Designing a nanobody against a TOG domain protein

The target is an XMAP215/Dis1/CLASP TOG domain-containing protein from Symbiochloris irregularis, possibly just one domain of it: MAERYQGGLLKAAKQLPLSEQVGHKDWEVRSQAYDGMVAACESAYGSNGAAFLEFGPLLAKTVGDDSARAVGKALDALQAYLLLTTSDQAARIAQPICEVIASGAGTLRHHISTVVHKVGIVCALFVELDQPDAVL

The starting binder is a 119-residue nanobody: EVQLVESGGGLVQPGGSLRLSCAASGFTFSLYIMSWVRQAPGKGLEWVSYIFPTGRSANYADSVKGRFTISRDNSKNTLYLQMNSLRAEDTASYYCARIDQRKGVPDVWGQGTLVTVSS

Numbering runs sequentially along each chain and follows no antibody scheme. All structures here are computer models, and the effects on binding are predicted from them rather than measured.

The site is mostly helical. In the binder's CDR1, Leu31 rests on target Gln79 and Ile121, and Ile33 on target Tyr45 and Leu84. In CDR2, Phe52 lies against target Glu42, Tyr45 and Leu84, and Pro53 against target Leu83. Binder Thr54 and Ser57 hydrogen-bond to target Glu42, while Arg56 pairs with target Asp35. In CDR3, the Gln101 backbone bonds to target Tyr45, and Arg102 to the backbone of target Leu82 and Leu83.

1. Incorporating S30D is predicted to boost affinity. Binder Ser30 only grazes target Gln79, and the aspartate that replaces it finds no steady partner. The mutation adds a negative charge to CDR1, but the contacts do not explain the gain. S30D is carried forward.

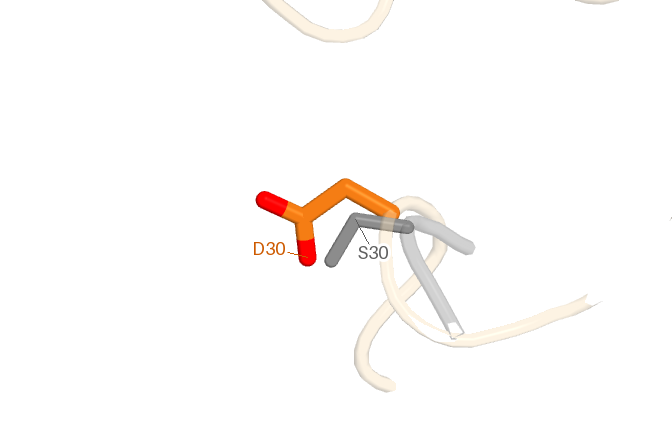
Close-up of S30D, with the old side chain gray and the new one orange; target residues, blue in these views, are too distant to be drawn here. These views use one predicted model apiece and draw its polar contacts as dashes; a bond that most other predictions lack is treated as absent in the text.

2. Under T54R and R56L, modelled binding is impaired. Binder Thr54 gives up its hydrogen bond to target Glu42, and Arg54 leans on target Val38 instead. Binder Arg56, which only brushes target Asp35, Val38 and Glu42 in the best design so far, becomes a leucine with no lasting contact. A new bond from binder Tyr32 to target Glu128 apparently cannot compensate, and neither mutation is kept.

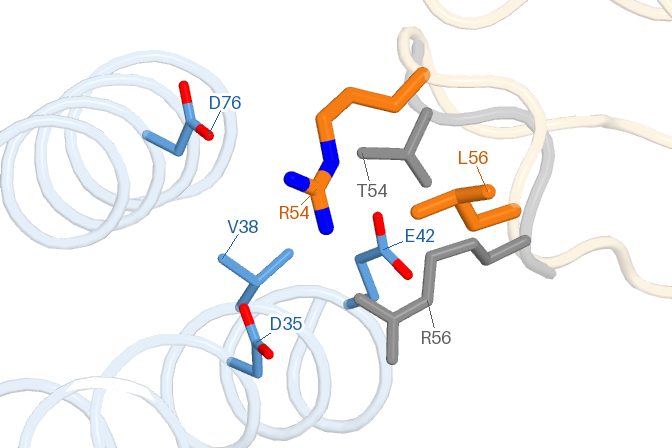
T54R and R56L, shown with target Asp35, Val38, Glu42 and Asp76.

3. With Q101G in place, the nanobody is expected to bind worse. The backbone bond from position 101 to target Tyr45 survives, and the backbone of binder Asp30 gains one to target Gln79. However, binder Arg102 loses its hydrogen bonds to target Leu83, Thr85 and Ser87. Glycine's flexibility may loosen CDR3 at its neighbour's expense. Gln101 stays.

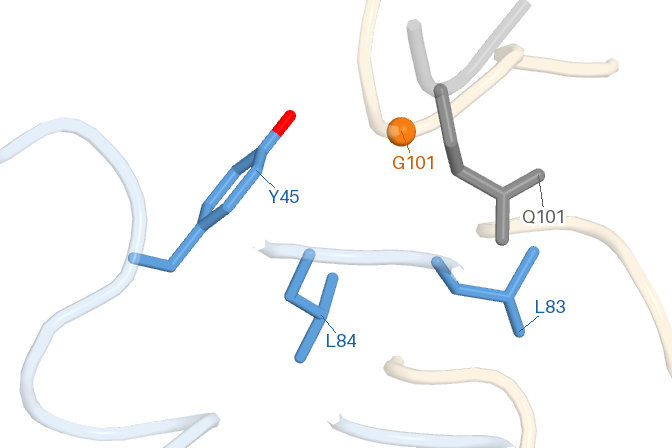
Q101G beside target Tyr45, Leu83 and Leu84.

4. Incorporating I33R and F52Y is predicted to reduce affinity sharply. Binder Ile33 and Phe52 both lie against target Tyr45, with Phe52 also covering target Glu42 and Leu84. The mutant cannot be placed reliably, so its contacts are unknown. A charge and a hydroxyl may suit this largely hydrophobic patch poorly, though their effects cannot be separated. Both are dropped.

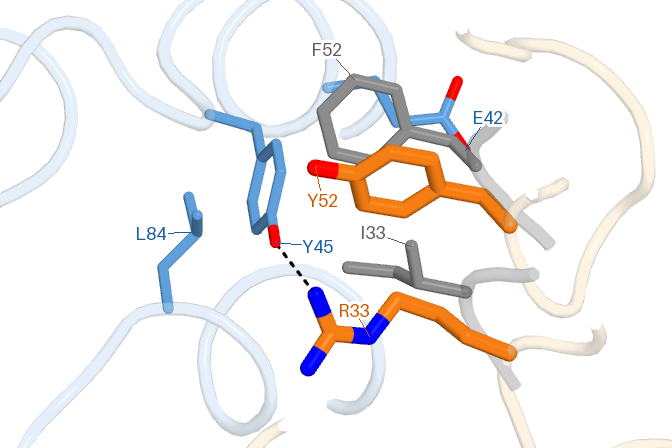
I33R and F52Y, with target Glu42, Tyr45 and Leu84.

5. Under R56A and G104N, computed binding is severely impaired. Beforehand, binder Arg56 skims target Asp35, Val38 and Glu42, and Gly104 skims target Tyr45; afterwards, the model settles on no trustworthy arrangement. Such light contacts do not explain so large a loss, although removing a positive charge near acidic residues could contribute. The best design so far is unchanged.

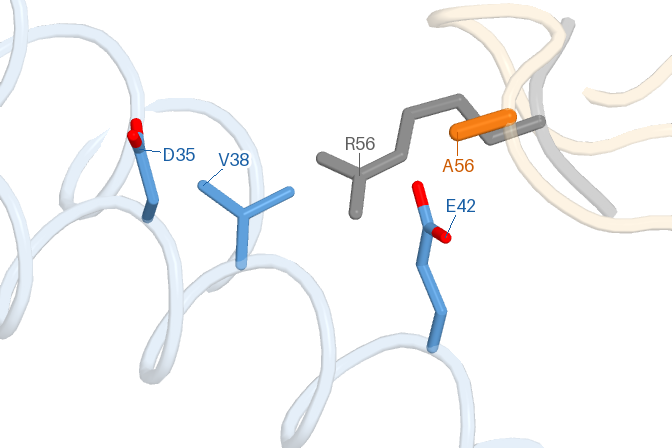
R56A near target Asp35, Val38 and Glu42.

6. With L31G and Y32A in place, the model suggests weaker binding. Binder Leu31 sits against target Leu83 and Ile121, whereas glycine hardly reaches target Gln79 and Ile121. Position 32 has no steady contact either way. Binder Thr28, Asp30 and Ile33 pick up contacts, but Arg102 loses its bond to target Ser87. Lost hydrophobic packing is a plausible cause, and the pair is discarded.

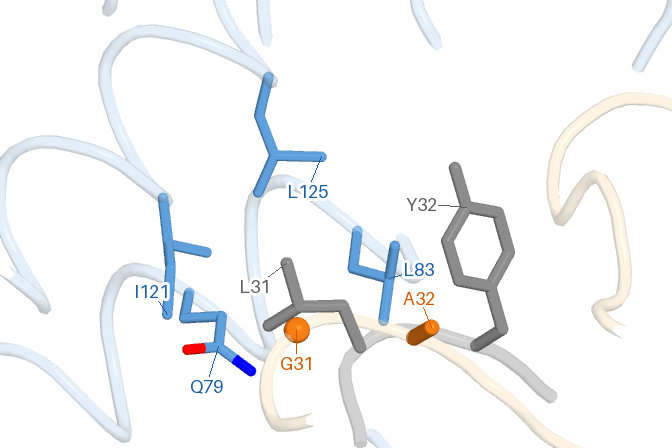
L31G and Y32A, with target Gln79, Leu83, Ile121 and Leu125.

7. Incorporating R56F and S57Y is expected to reduce affinity greatly. The mutations remove binder Ser57, which hydrogen-bonds to target Glu42, and the loosely engaged arginine beside it. No dependable binding geometry emerges. Adjacent aromatic rings may be too bulky here, and neither complements the target's negative charge. Neither is retained.

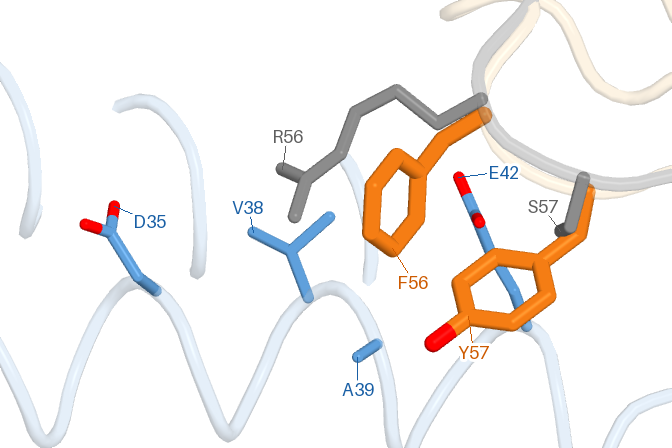
R56F and S57Y laid onto the earlier design's pose, with target Asp35, Val38, Ala39 and Glu42.

8. Under T54L and R102K, predicted binding is improved. Binder position 54 trades its hydrogen bond to target Glu42 for packing against target Val38 and Asp76. Binder Lys102 merely grazes target Ser87, giving up arginine's bonds to that residue and the nearby backbone, and its contact with target Phe126. Meanwhile, binder Asp30 engages target Gln79, His117 and Ile121. The new contacts seem to outweigh the lost ones, but neither mutation can be credited alone. Both are carried forward.

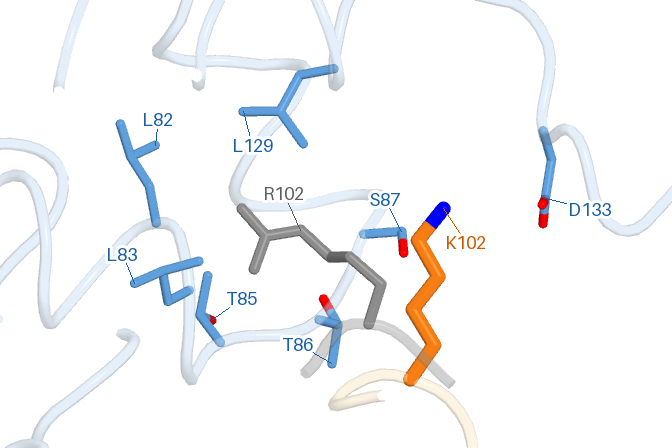
R102K among target Leu82, Leu83, Thr85, Ser87, Leu129 and Asp133.

9. With F52Y and S57F in place, the nanobody is predicted to bind far worse. In the best design so far, binder Phe52 covers target Glu42, Tyr45 and Leu84, while Ser57 bonds to that same glutamate. The mutant's placement is too uncertain to read. Phenylalanine cannot replace serine's hydrogen bond, but F52Y also appears in mutant 4, so either could be responsible. Both are rejected.

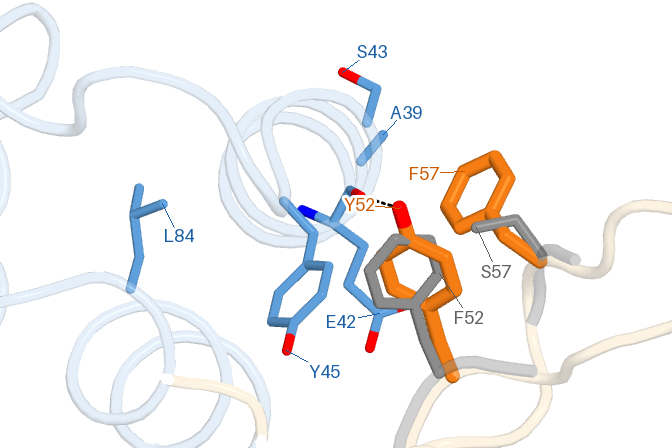
F52Y and S57F, with target Ala39, Glu42, Ser43, Tyr45 and Leu84.

10. Incorporating R56V reduces the computed affinity. By this stage, binder Arg56 forms salt bridges with target Asp35 and Asp76. Valine preserves the packing against target Val38 but cannot pair with either acid, and extra contact between binder Ser57 and target Glu42 does not make up the difference. This single mutation suggests that the charge matters. Arg56 stays.

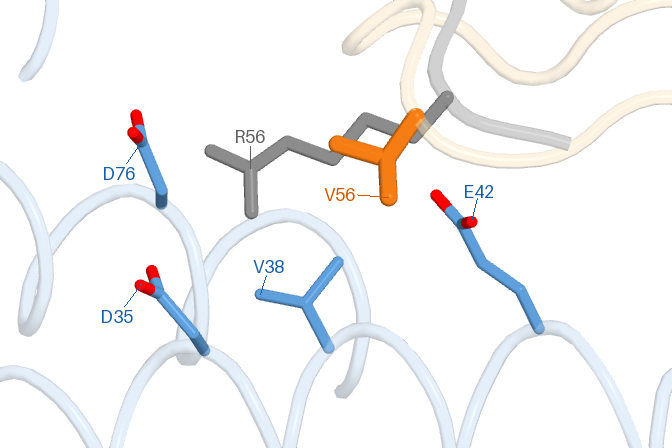
R56V facing target Asp35, Val38, Glu42 and Asp76.

11. Under Q101P and G104R, modelled binding is improved. Both original residues touch the target only lightly. Binder Pro101 now makes a backbone hydrogen bond to target Tyr45 and rests on target Leu83, as does binder Lys102, while Arg104 lies along target Tyr45 and Gly46. Proline may stiffen CDR3 while arginine adds contact surface, though their shares are unknown. Both join the best design so far.

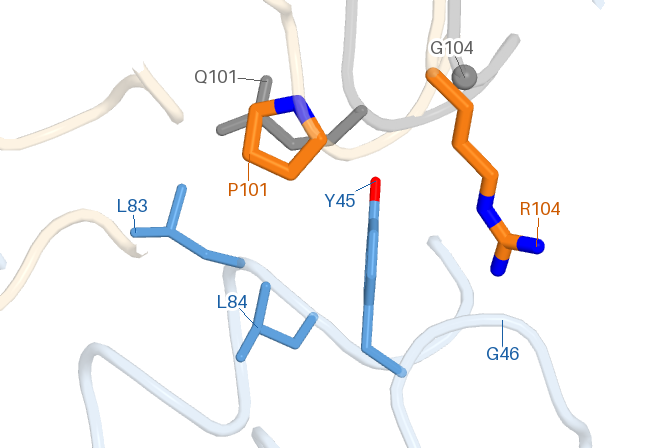
Q101P and G104R, with target Tyr45, Gly46, Leu83 and Leu84.

12. With T28L in place, the nanobody is expected to bind better. Binder Thr28 scarcely reaches target Ile121, whereas the longer, nonpolar leucine settles against it, a likely source of the gain. Packing also shifts elsewhere: binder Leu31 moves from target Leu83 to Ala124, and binder Tyr50 and Pro101 meet target Tyr45 and Leu125, respectively. Binder Phe52 leaves target Leu84, and Leu54 leaves target Gln79. T28L is kept.

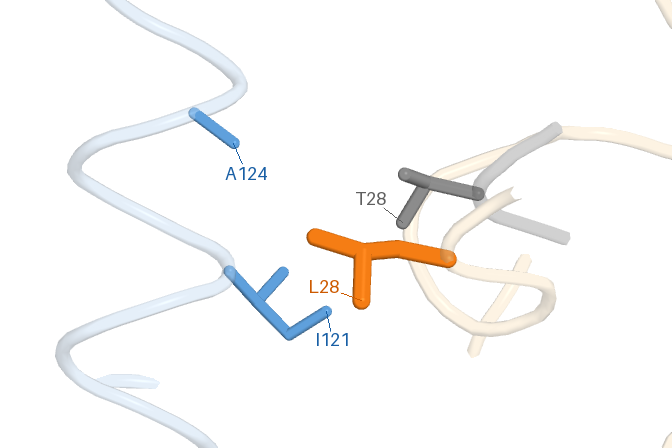
T28L beside target Ile121 and Ala124.

13. Incorporating D30S and P101Q is predicted to reduce affinity. Binder Ser30 keeps the contacts with target Gln79 and Ile121 but lacks aspartate's hydrogen bond to target His117. Binder Gln101 still meets target Leu125 but no longer Glu128. Binder Leu28 also leaves target Ile121, and Arg104 loses its bond to the target Thr85 backbone. Either reversion might unsettle the loops, so Asp30 and Pro101 remain.

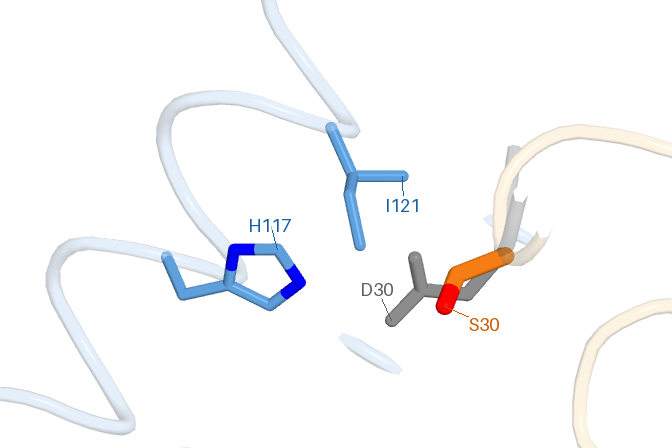
D30S next to target His117 and Ile121.

14. Under R56H, computed binding is impaired. The salt bridges from binder Arg56 to target Asp35 and Asp76 vanish, leaving histidine in faint contact with target Val38 and Glu42. The nanobody shifts, regaining some earlier contacts but losing others, including binder Leu28 on target Ile121. Histidine is probably too short and too weakly charged to substitute, in line with the valine result. Arg56 is retained.

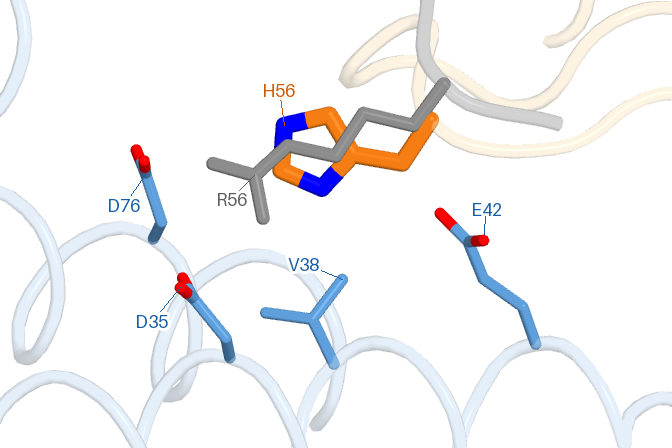
R56H with target Asp35, Val38, Glu42 and Asp76.

15. With L31I and S57I in place, the model suggests much weaker binding. Binder Leu31 contacts target Ala124 and Leu125, while isoleucine meets target Ile121, Ala124 and Glu128, and binder Leu28 loses its hold on Ile121. Binder Ile57 still touches target Glu42 but cannot make serine's hydrogen bond. That loss would fit mutants 7 and 9, although position 57 is never changed alone. Both mutations are dropped.

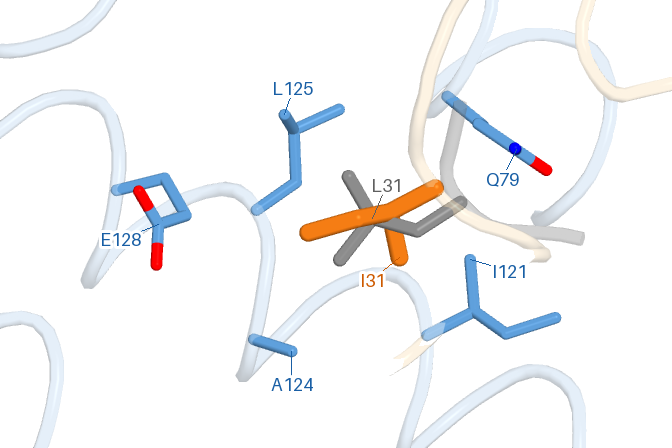
L31I among target Gln79, Ile121, Ala124, Leu125 and Glu128.

16. Incorporating L28S and L54R is expected to reduce affinity steeply. Binder Ser28 loses leucine's contact with target Ile121, and Leu31 comes away from target Ala124 and Leu125. Binder Arg54 still rests on target Val38 and forms a salt bridge with target Asp76, but binder Arg56 loses its own bridge to that acid. The mutant seems merely to swap salt bridges while sacrificing hydrophobic packing. Neither mutation is kept.

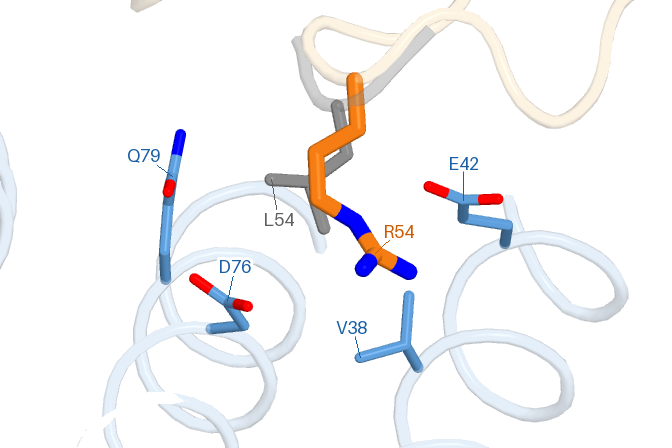
L54R with target Val38, Glu42, Asp76 and Gln79.

The best design overall is mutant 12, which carries T28L, S30D, T54L, Q101P, R102K and G104R. It is predicted to bind far better than the starting nanobody, and its interface is modelled with confidence.

Its sequence is: EVQLVESGGGLVQPGGSLRLSCAASGFLFDLYIMSWVRQAPGKGLEWVSYIFPLGRSANYADSVKGRFTISRDNSKNTLYLQMNSLRAEDTASYYCARIDPKKRVPDVWGQGTLVTVSS

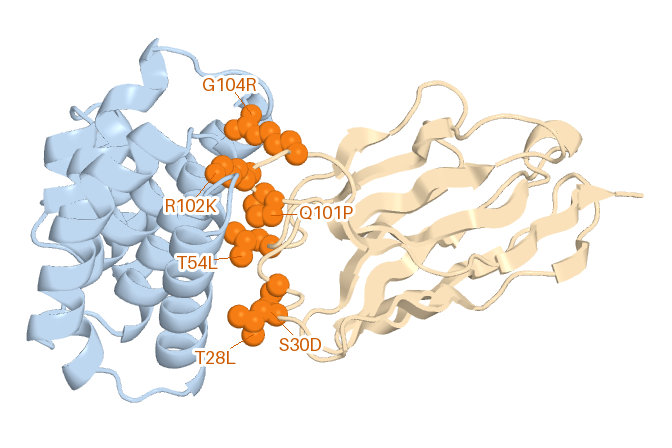
The whole final complex, with the target pale blue, the binder pale orange and the side chains that differ from the start as orange spheres.

The predictions favor a binder that matches three neighbouring surfaces. At the target's acidic patch, they favor arginine at binder position 56 to pair with target Asp35 and Asp76, and a small hydrogen-bonding serine at 57 for target Glu42. Leucine at 54, tested only alongside other changes, covers target Val38.

Along the target helix from His117 to Leu129, they favor leucines at binder positions 28 and 31 against target Ile121, Ala124 and Leu125. Aspartate at 30 bonds to target His117, tyrosine at 32 bonds to target Glu128, and proline at 101 adds packing. Lysine at 102 reaches past target Leu129 to pair with target Asp133.

Around target Tyr45, Leu83 and Leu84, they favor keeping the hydrophobic surface of binder Ile33, Tyr50, Phe52 and Pro53, with arginine at 104 bonding to the target backbone.

The clearest things to avoid are replacing binder Arg56 and putting glycine at 101, since each lowers predicted binding on its own. Paired mutations also argue, less directly, against bulky residues at 57, tyrosine at 52, arginine at 33 or 54, and shrinking the CDR1 leucines.